# Fitting a minibinder to methyltransferase H

How does a small protein cover exposed hydrophobic side chains while accommodating the charges around them? This site on ribosomal RNA large subunit methyltransferase H, from the Terrabacteria group, sets aromatic and aliphatic residues beside glutamates, arginines and lysines. Every structure and binding outcome here is a computed prediction, not a measurement.

Target: MNIKIVAVGKIKEKFFRDALSEYLKRMASYNSLEIIEVPDQMAPESLSAKELEEIKAKEGEKILSKIKDDAYLVSLEILAKEMTSEEFAGFIKEEMLDGAGRDLVFVIGGSNGLAKSVSQRANKKISFGRFTYPHQLMRVILAEQIYRAFRIINGHPYHK

Starting binder, 91 residues: SNFSDAEKEELFRQLAAIVRKYFGNEMSDADIRAALNSPMALRMLLRVLAVAIKVSNPGDELDEEFEELSDDSEEKQRIRAIFERLLEMIR

Each mutant is built on the running best, initially the starting binder, and compared with it. Target residues are called so; all others belong to the binder.

## N25D and E65L

Problem: Loop residue N25 has no lasting target contact, while loop residue E65 rests against target K160. What does adding one acid and removing another do?

Solution: The ranking is essentially unchanged, so the start stays. The binder shifts, D25 remains unengaged, and L65 grazes target R26. Gains, including E61 against target Y158 and K160, may offset the losses.

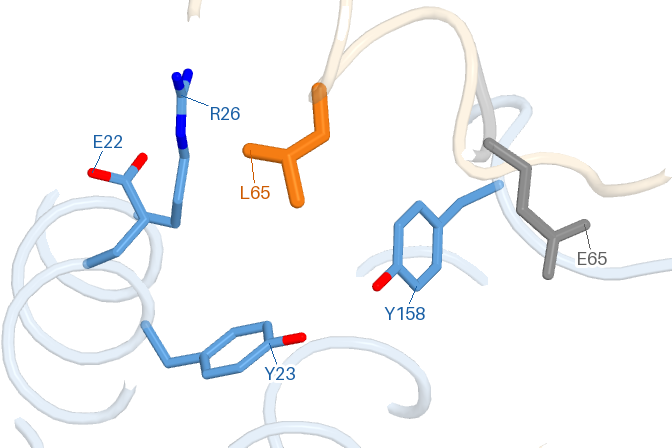
E65L near target R26 and Y158, with the old binder overlaid on the new pose: old side chain gray, new orange, target residues blue. These views use one predicted model apiece and draw its polar contacts as dashes; only those that persist from model to model count as bonds in the text.

## A35K and K54L

Problem: A35 in helix 2 touches target F131, and loop residue K54 lies near the similarly charged target R26. Does relocating a lysine help?

Solution: The mutant ranks far worse and cannot be reliably placed on the target. Charge beside the aromatic ring may outweigh any relief from repulsion, though neither change is tested alone.

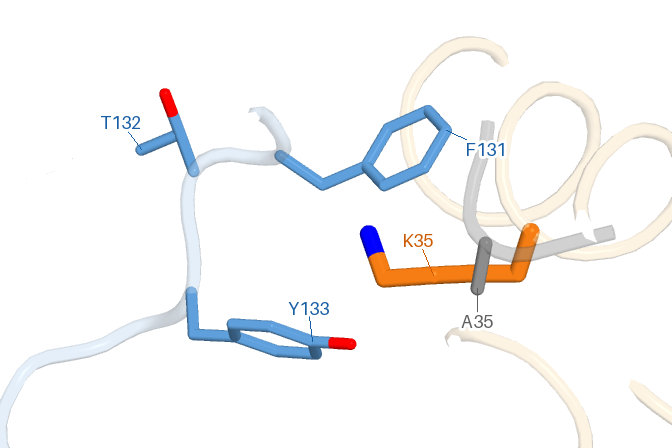
A35K with target F131, T132 and Y133.

## F23M

Problem: F23 in helix 1 nestles against target F15, F16 and L137. Can a flexible thioether replace its ring?

Solution: Predicted binding is stronger, and this becomes the running best. M23 keeps both phenylalanine contacts, while Y22 gains target F15, M27 target P134, and M44 target Y133. Methionine's flexibility may let the surrounding interface settle.

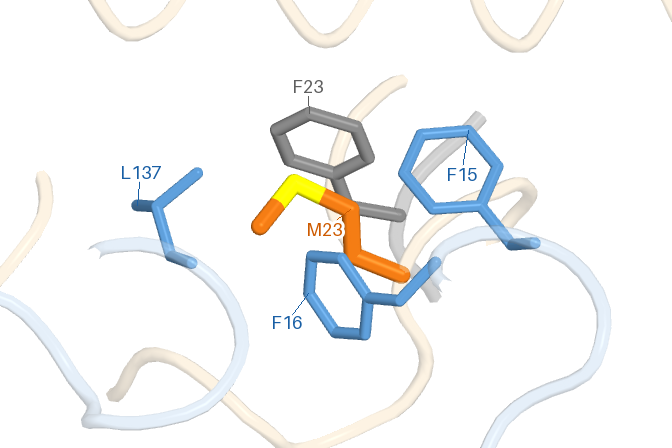
F23M with target F15, F16 and L137.

## A41F and R47W

Problem: In helix 3, A41 touches target F131 and Y133, and R47 lies against target R148 despite their like charges. How do two aromatics fare here?

Solution: The calculation disfavors them. F41 additionally reaches target L137 and I141, and W47 stays against target R148, but the binder moves and M27 and A35 lose target F131. The added bulk plausibly displaces existing packing.

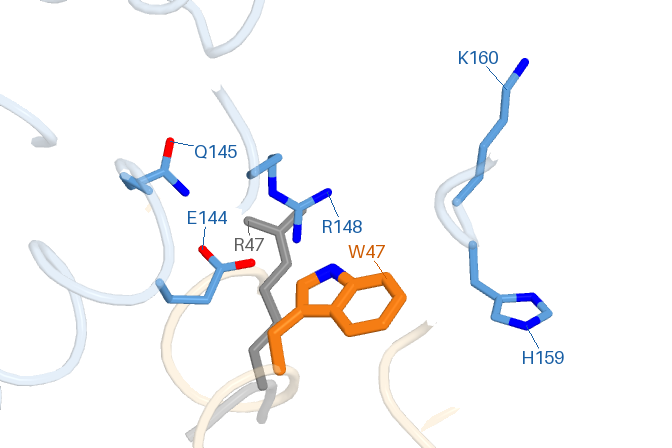
R47W with target E144, Q145 and R148.

## L45Q and V55P

Problem: L45 in helix 3 brushes target L137, and loop residue V55 meets target D18 and E22. What follows from an amide and a proline?

Solution: Predicted binding is far weaker, with no dependable bound arrangement. Glutamine may disturb hydrophobic packing, or proline may constrain the loop unfavorably.

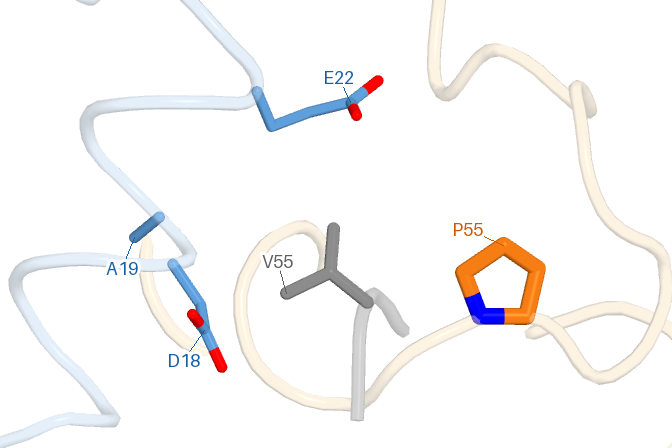
V55P overlaid on the earlier design's pose, with target D18, A19 and E22.

## A35S and E61Y

Problem: A35 sits against target F131, while loop residue E61 has no consistent partner on the target. Do serine and tyrosine make a difference?

Solution: This pair ranks far worse. S35 still touches target F131, and Y61 remains unengaged. M44 loses target Y133, but salt bridges appear elsewhere, so the contacts do not explain so large a drop.

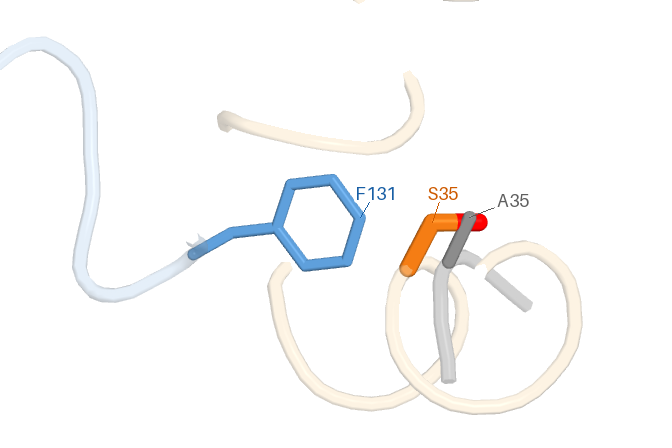
A35S with target F131.

## A52G and L69Y

Problem: A52 in helix 3 contacts target F15, and loop residue L69 makes no lasting contact. What happens when one loses its methyl and the other becomes aromatic?

Solution: Predicted binding is far stronger, and both changes enter the running best. G52 only skims target F15 and A19, and Y69 has no steady partner, leaving the gain unexplained by contacts. Glycine might permit a closer approach, but neither change can be credited alone.

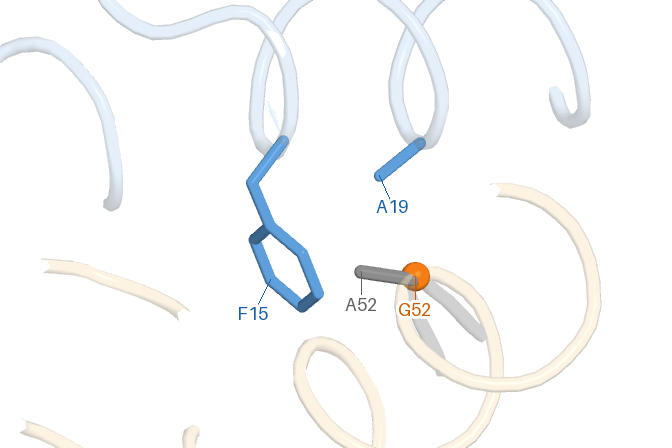
A52G with target F15 and A19.

## V48M

Problem: V48 in helix 3 sits among target L137, V140 and I141. Does this hydrophobic patch suit a longer side chain?

Solution: The change is predicted to impair binding. M48 also reaches target Y23 and E144, but the binder shifts, M44 loses target F128 and Q145, and I53 loses target F15. The extra length probably pushes neighbors out of place.

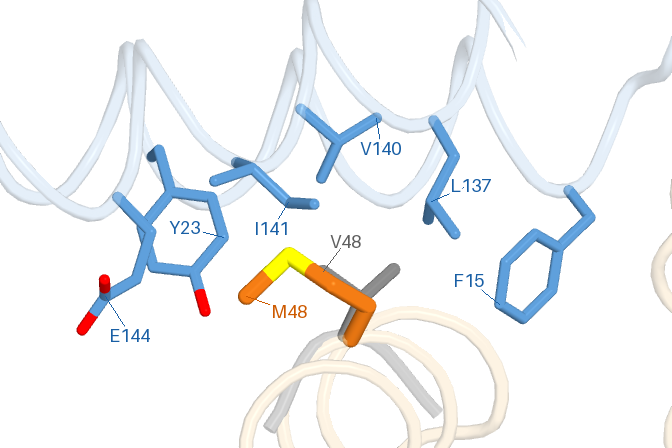
V48M with target Y23, L137, V140 and I141.

## M44L and L49Q

Problem: In helix 3, M44 spans target F128, Y133, I141 and Q145, while L49 meets target F15. What do branching at the first and polarity at the second do?

Solution: The calculation strongly disfavors the pair and finds no convincing placement. Leucine may lack methionine's reach, or glutamine may be costly to bury beside a ring.

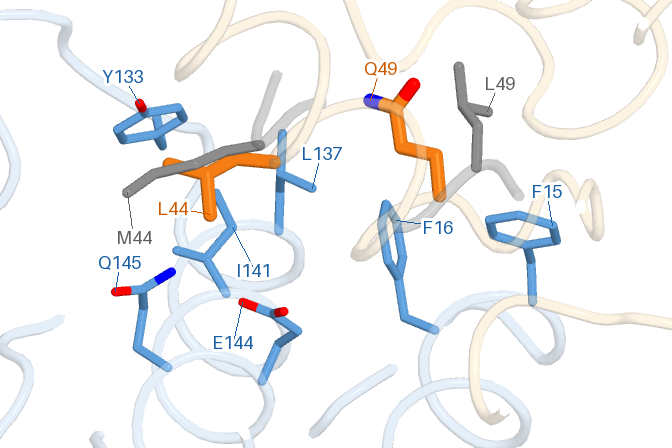
M44L and L49Q overlaid on the earlier design's pose, with target F15, Y133 and I141.

## G52Y

Problem: G52 makes only glancing contact with target F15 and A19. Is an aromatic ring useful here?

Solution: The mutant ranks worse. Y52 lies against target F15 and D18, but M23 loses target L137, M44 target Y133, and V48 target I141. The ring seems to act as a wedge, consistent with a preference for something small.

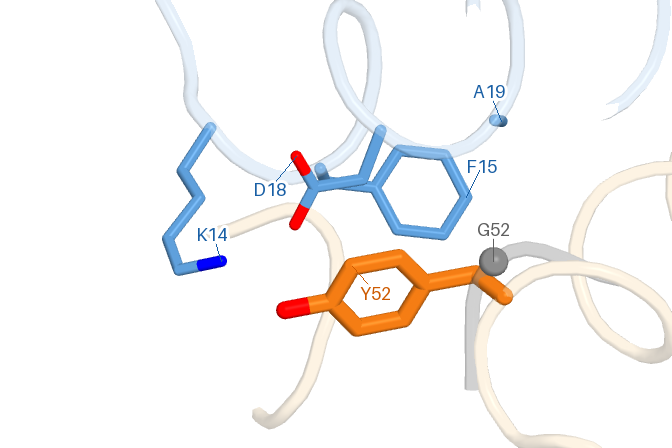
G52Y with target F15, D18 and A19.

## A35D and V51H

Problem: A35 touches target F131, and V51 in helix 3 meets target A19, E22 and Y23. Can polar side chains serve instead?

Solution: Predicted binding is much weaker. The binder repositions, D35 hydrogen-bonds to target Y133, and H51 exchanges target A19 for target R26. M27 and A34 both leave target F131, suggesting that new hydrogen bonds do not repay the lost hydrophobic cover.

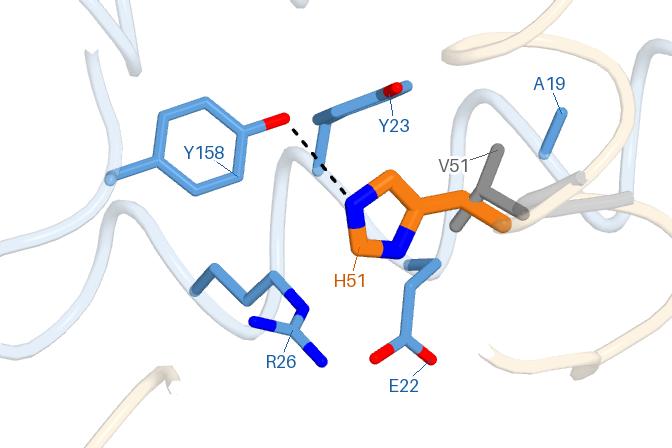
V51H with target A19, E22, Y23 and R26.

## R47Q and I53P

Problem: R47 adjoins the positive target R148, and I53, late in helix 3, rests on target F15. What comes of neutralizing one and making the other proline?

Solution: The result ranks far worse. Q47 meets target E144 and hydrogen-bonds to target Y158, while P53 scarcely reaches target F15. Proline lacks a backbone NH and may distort the helix end, although glutamine could also contribute.

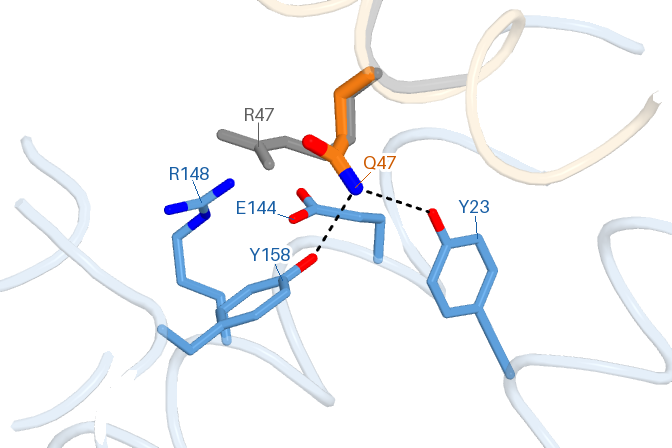
R47Q with target E144, R148 and Y158.

## L45F

Problem: L45 only just reaches target L137. What does a larger hydrophobe offer?

Solution: Phenylalanine is disfavored by the calculation. F45 makes fuller contact with target L137, but M23 loses that residue and M44 loses target Y133. The ring may compete for occupied space.

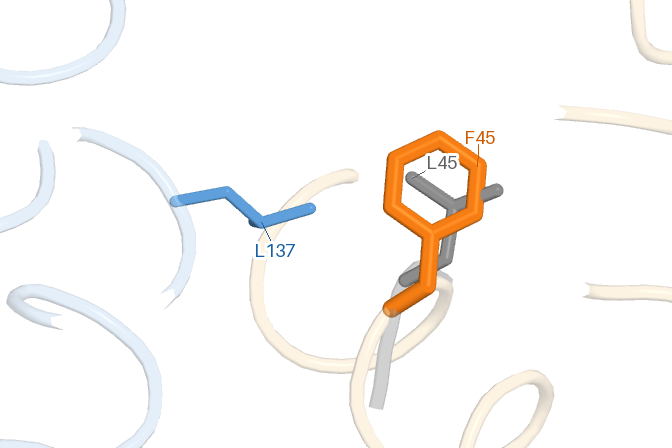
L45F with target L137.

## L49A and S56E

Problem: L49 leans on target F15, and loop residue S56 grazes target D18. How does trimming the first and charging the second turn out?

Solution: The pair is predicted to improve binding and joins the running best. A49 hardly touches target F15, and E56 has no persistent contact. Elsewhere, the P58 backbone hydrogen-bonds to target K160, D60 forms a salt bridge with target R148 despite nearby target E144, and K54 is no longer close to target R26. The benefit may therefore come indirectly, through the loop.

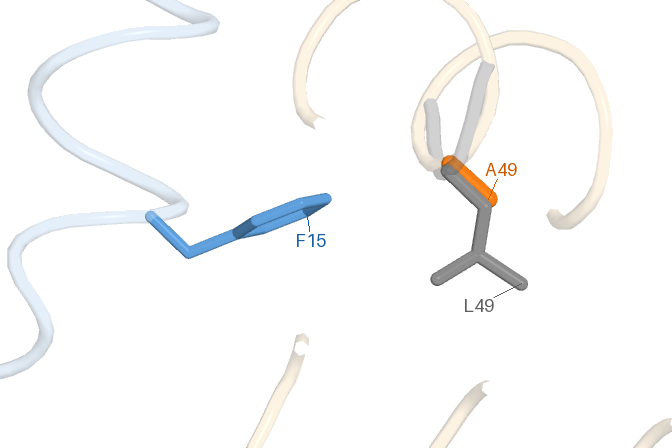
L49A with target F15.

## V48W

Problem: V48 now contacts target F16, L137, V140 and I141. Can tryptophan use this nonpolar surface?

Solution: Predicted binding is far weaker, and no trustworthy complex emerges. Together with V48M, this suggests a space that fits valine and little more.

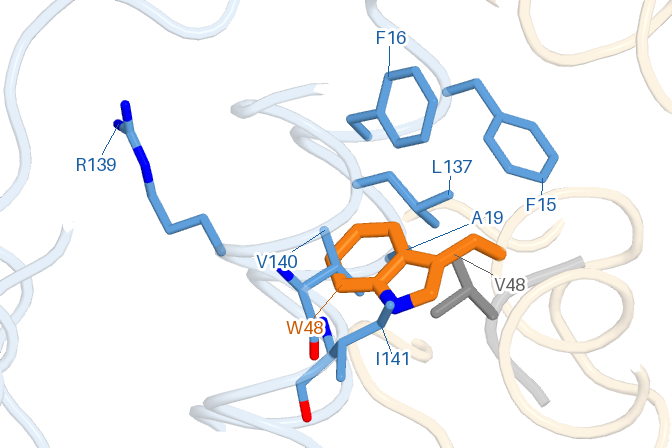
V48W overlaid on the earlier design's pose, with target F16, L137, V140 and I141.

## G59Y

Problem: Loop residue G59 lightly touches target K160. What does giving it a ring accomplish?

Solution: It ranks worse. Y59 makes no fuller contact, the P58 hydrogen bond to target K160 disappears, and R47 loses target E144. Glycine's backbone freedom may help position this loop.

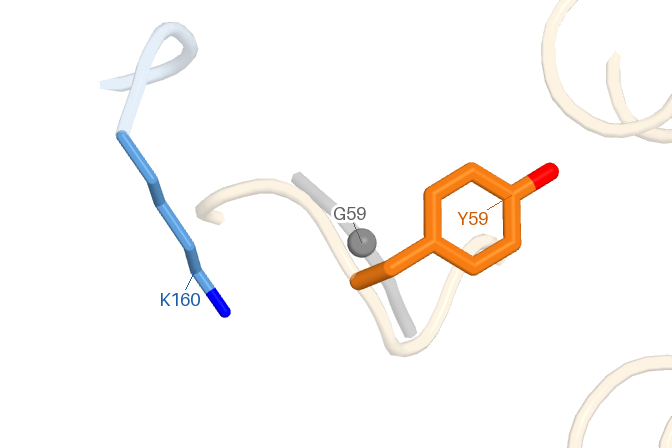
G59Y with target K160.

## M44P and F66R

Problem: M44 touches target F128, Y133, I141 and Q145, while loop residue F66 lies against target R26 and Y158. How do proline and arginine compare?

Solution: They are predicted to impair binding. P44 retains only target I141, and R66 loses target Y158 while bringing positive charge to target R26. Lost packing, helix strain and repulsion are all plausible causes.

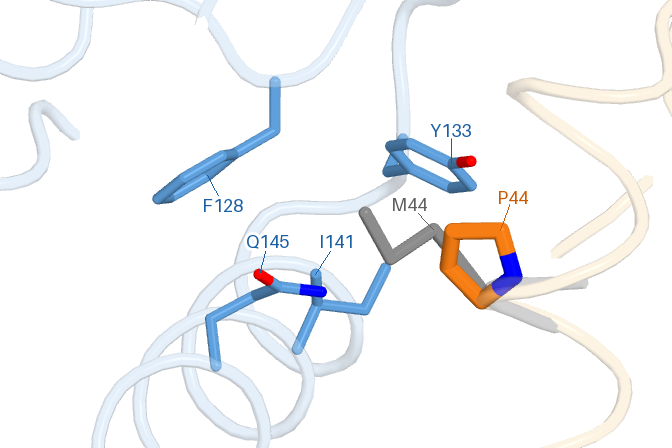
M44P with target F128, Y133, I141 and Q145.

## F23M, L49A, A52G, S56E and L69Y together

The overall best carries these changes and ranks far better than the start, with a confidently predicted interface.

Its sequence: SNFSDAEKEELFRQLAAIVRKYMGNEMSDADIRAALNSPMALRMLLRVAAVGIKVENPGDELDEEFEEYSDDSEEKQRIRAIFERLLEMIR

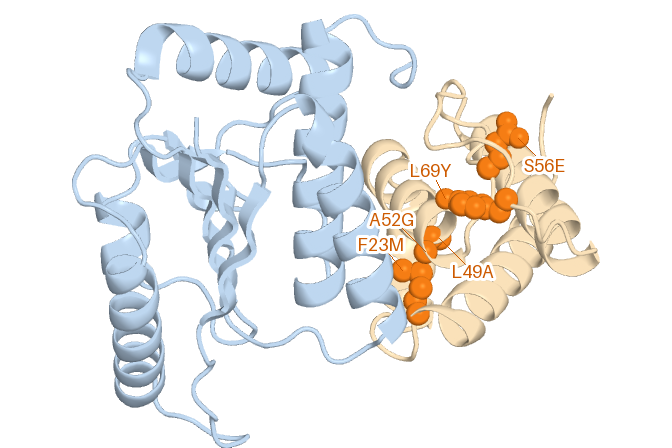
The whole final complex, with the target pale blue, the binder pale orange, and side chains differing from the start as orange spheres.

What, then, does this target want? The predictions favor a closely fitted hydrophobic center on helix 3: flexible M44 across target F128, Y133 and I141, compact V48 against target L137 and V140, and V51 beside target A19 and Y23. Small alanines at 34, 35 and 41 join M27 over target F131. Around target F15, they favor M23 alongside Y22 and I53, with small residues at 49 and 52.

At the rim, the favored design pairs D60 with target R148, and D63 and E64 with target R151. G59 stays flexible, F66 lies against target R26 and Y158, and Y69 now hydrogen-bonds to target R26.

The predictions disfavor extra bulk at 45, 48, 52 and 59. Less certainly, since those changes come in pairs, they also disfavor polar residues at 35 and prolines in or just after helix 3. Above all, they favor side chains that fit without dislodging their neighbors' contacts.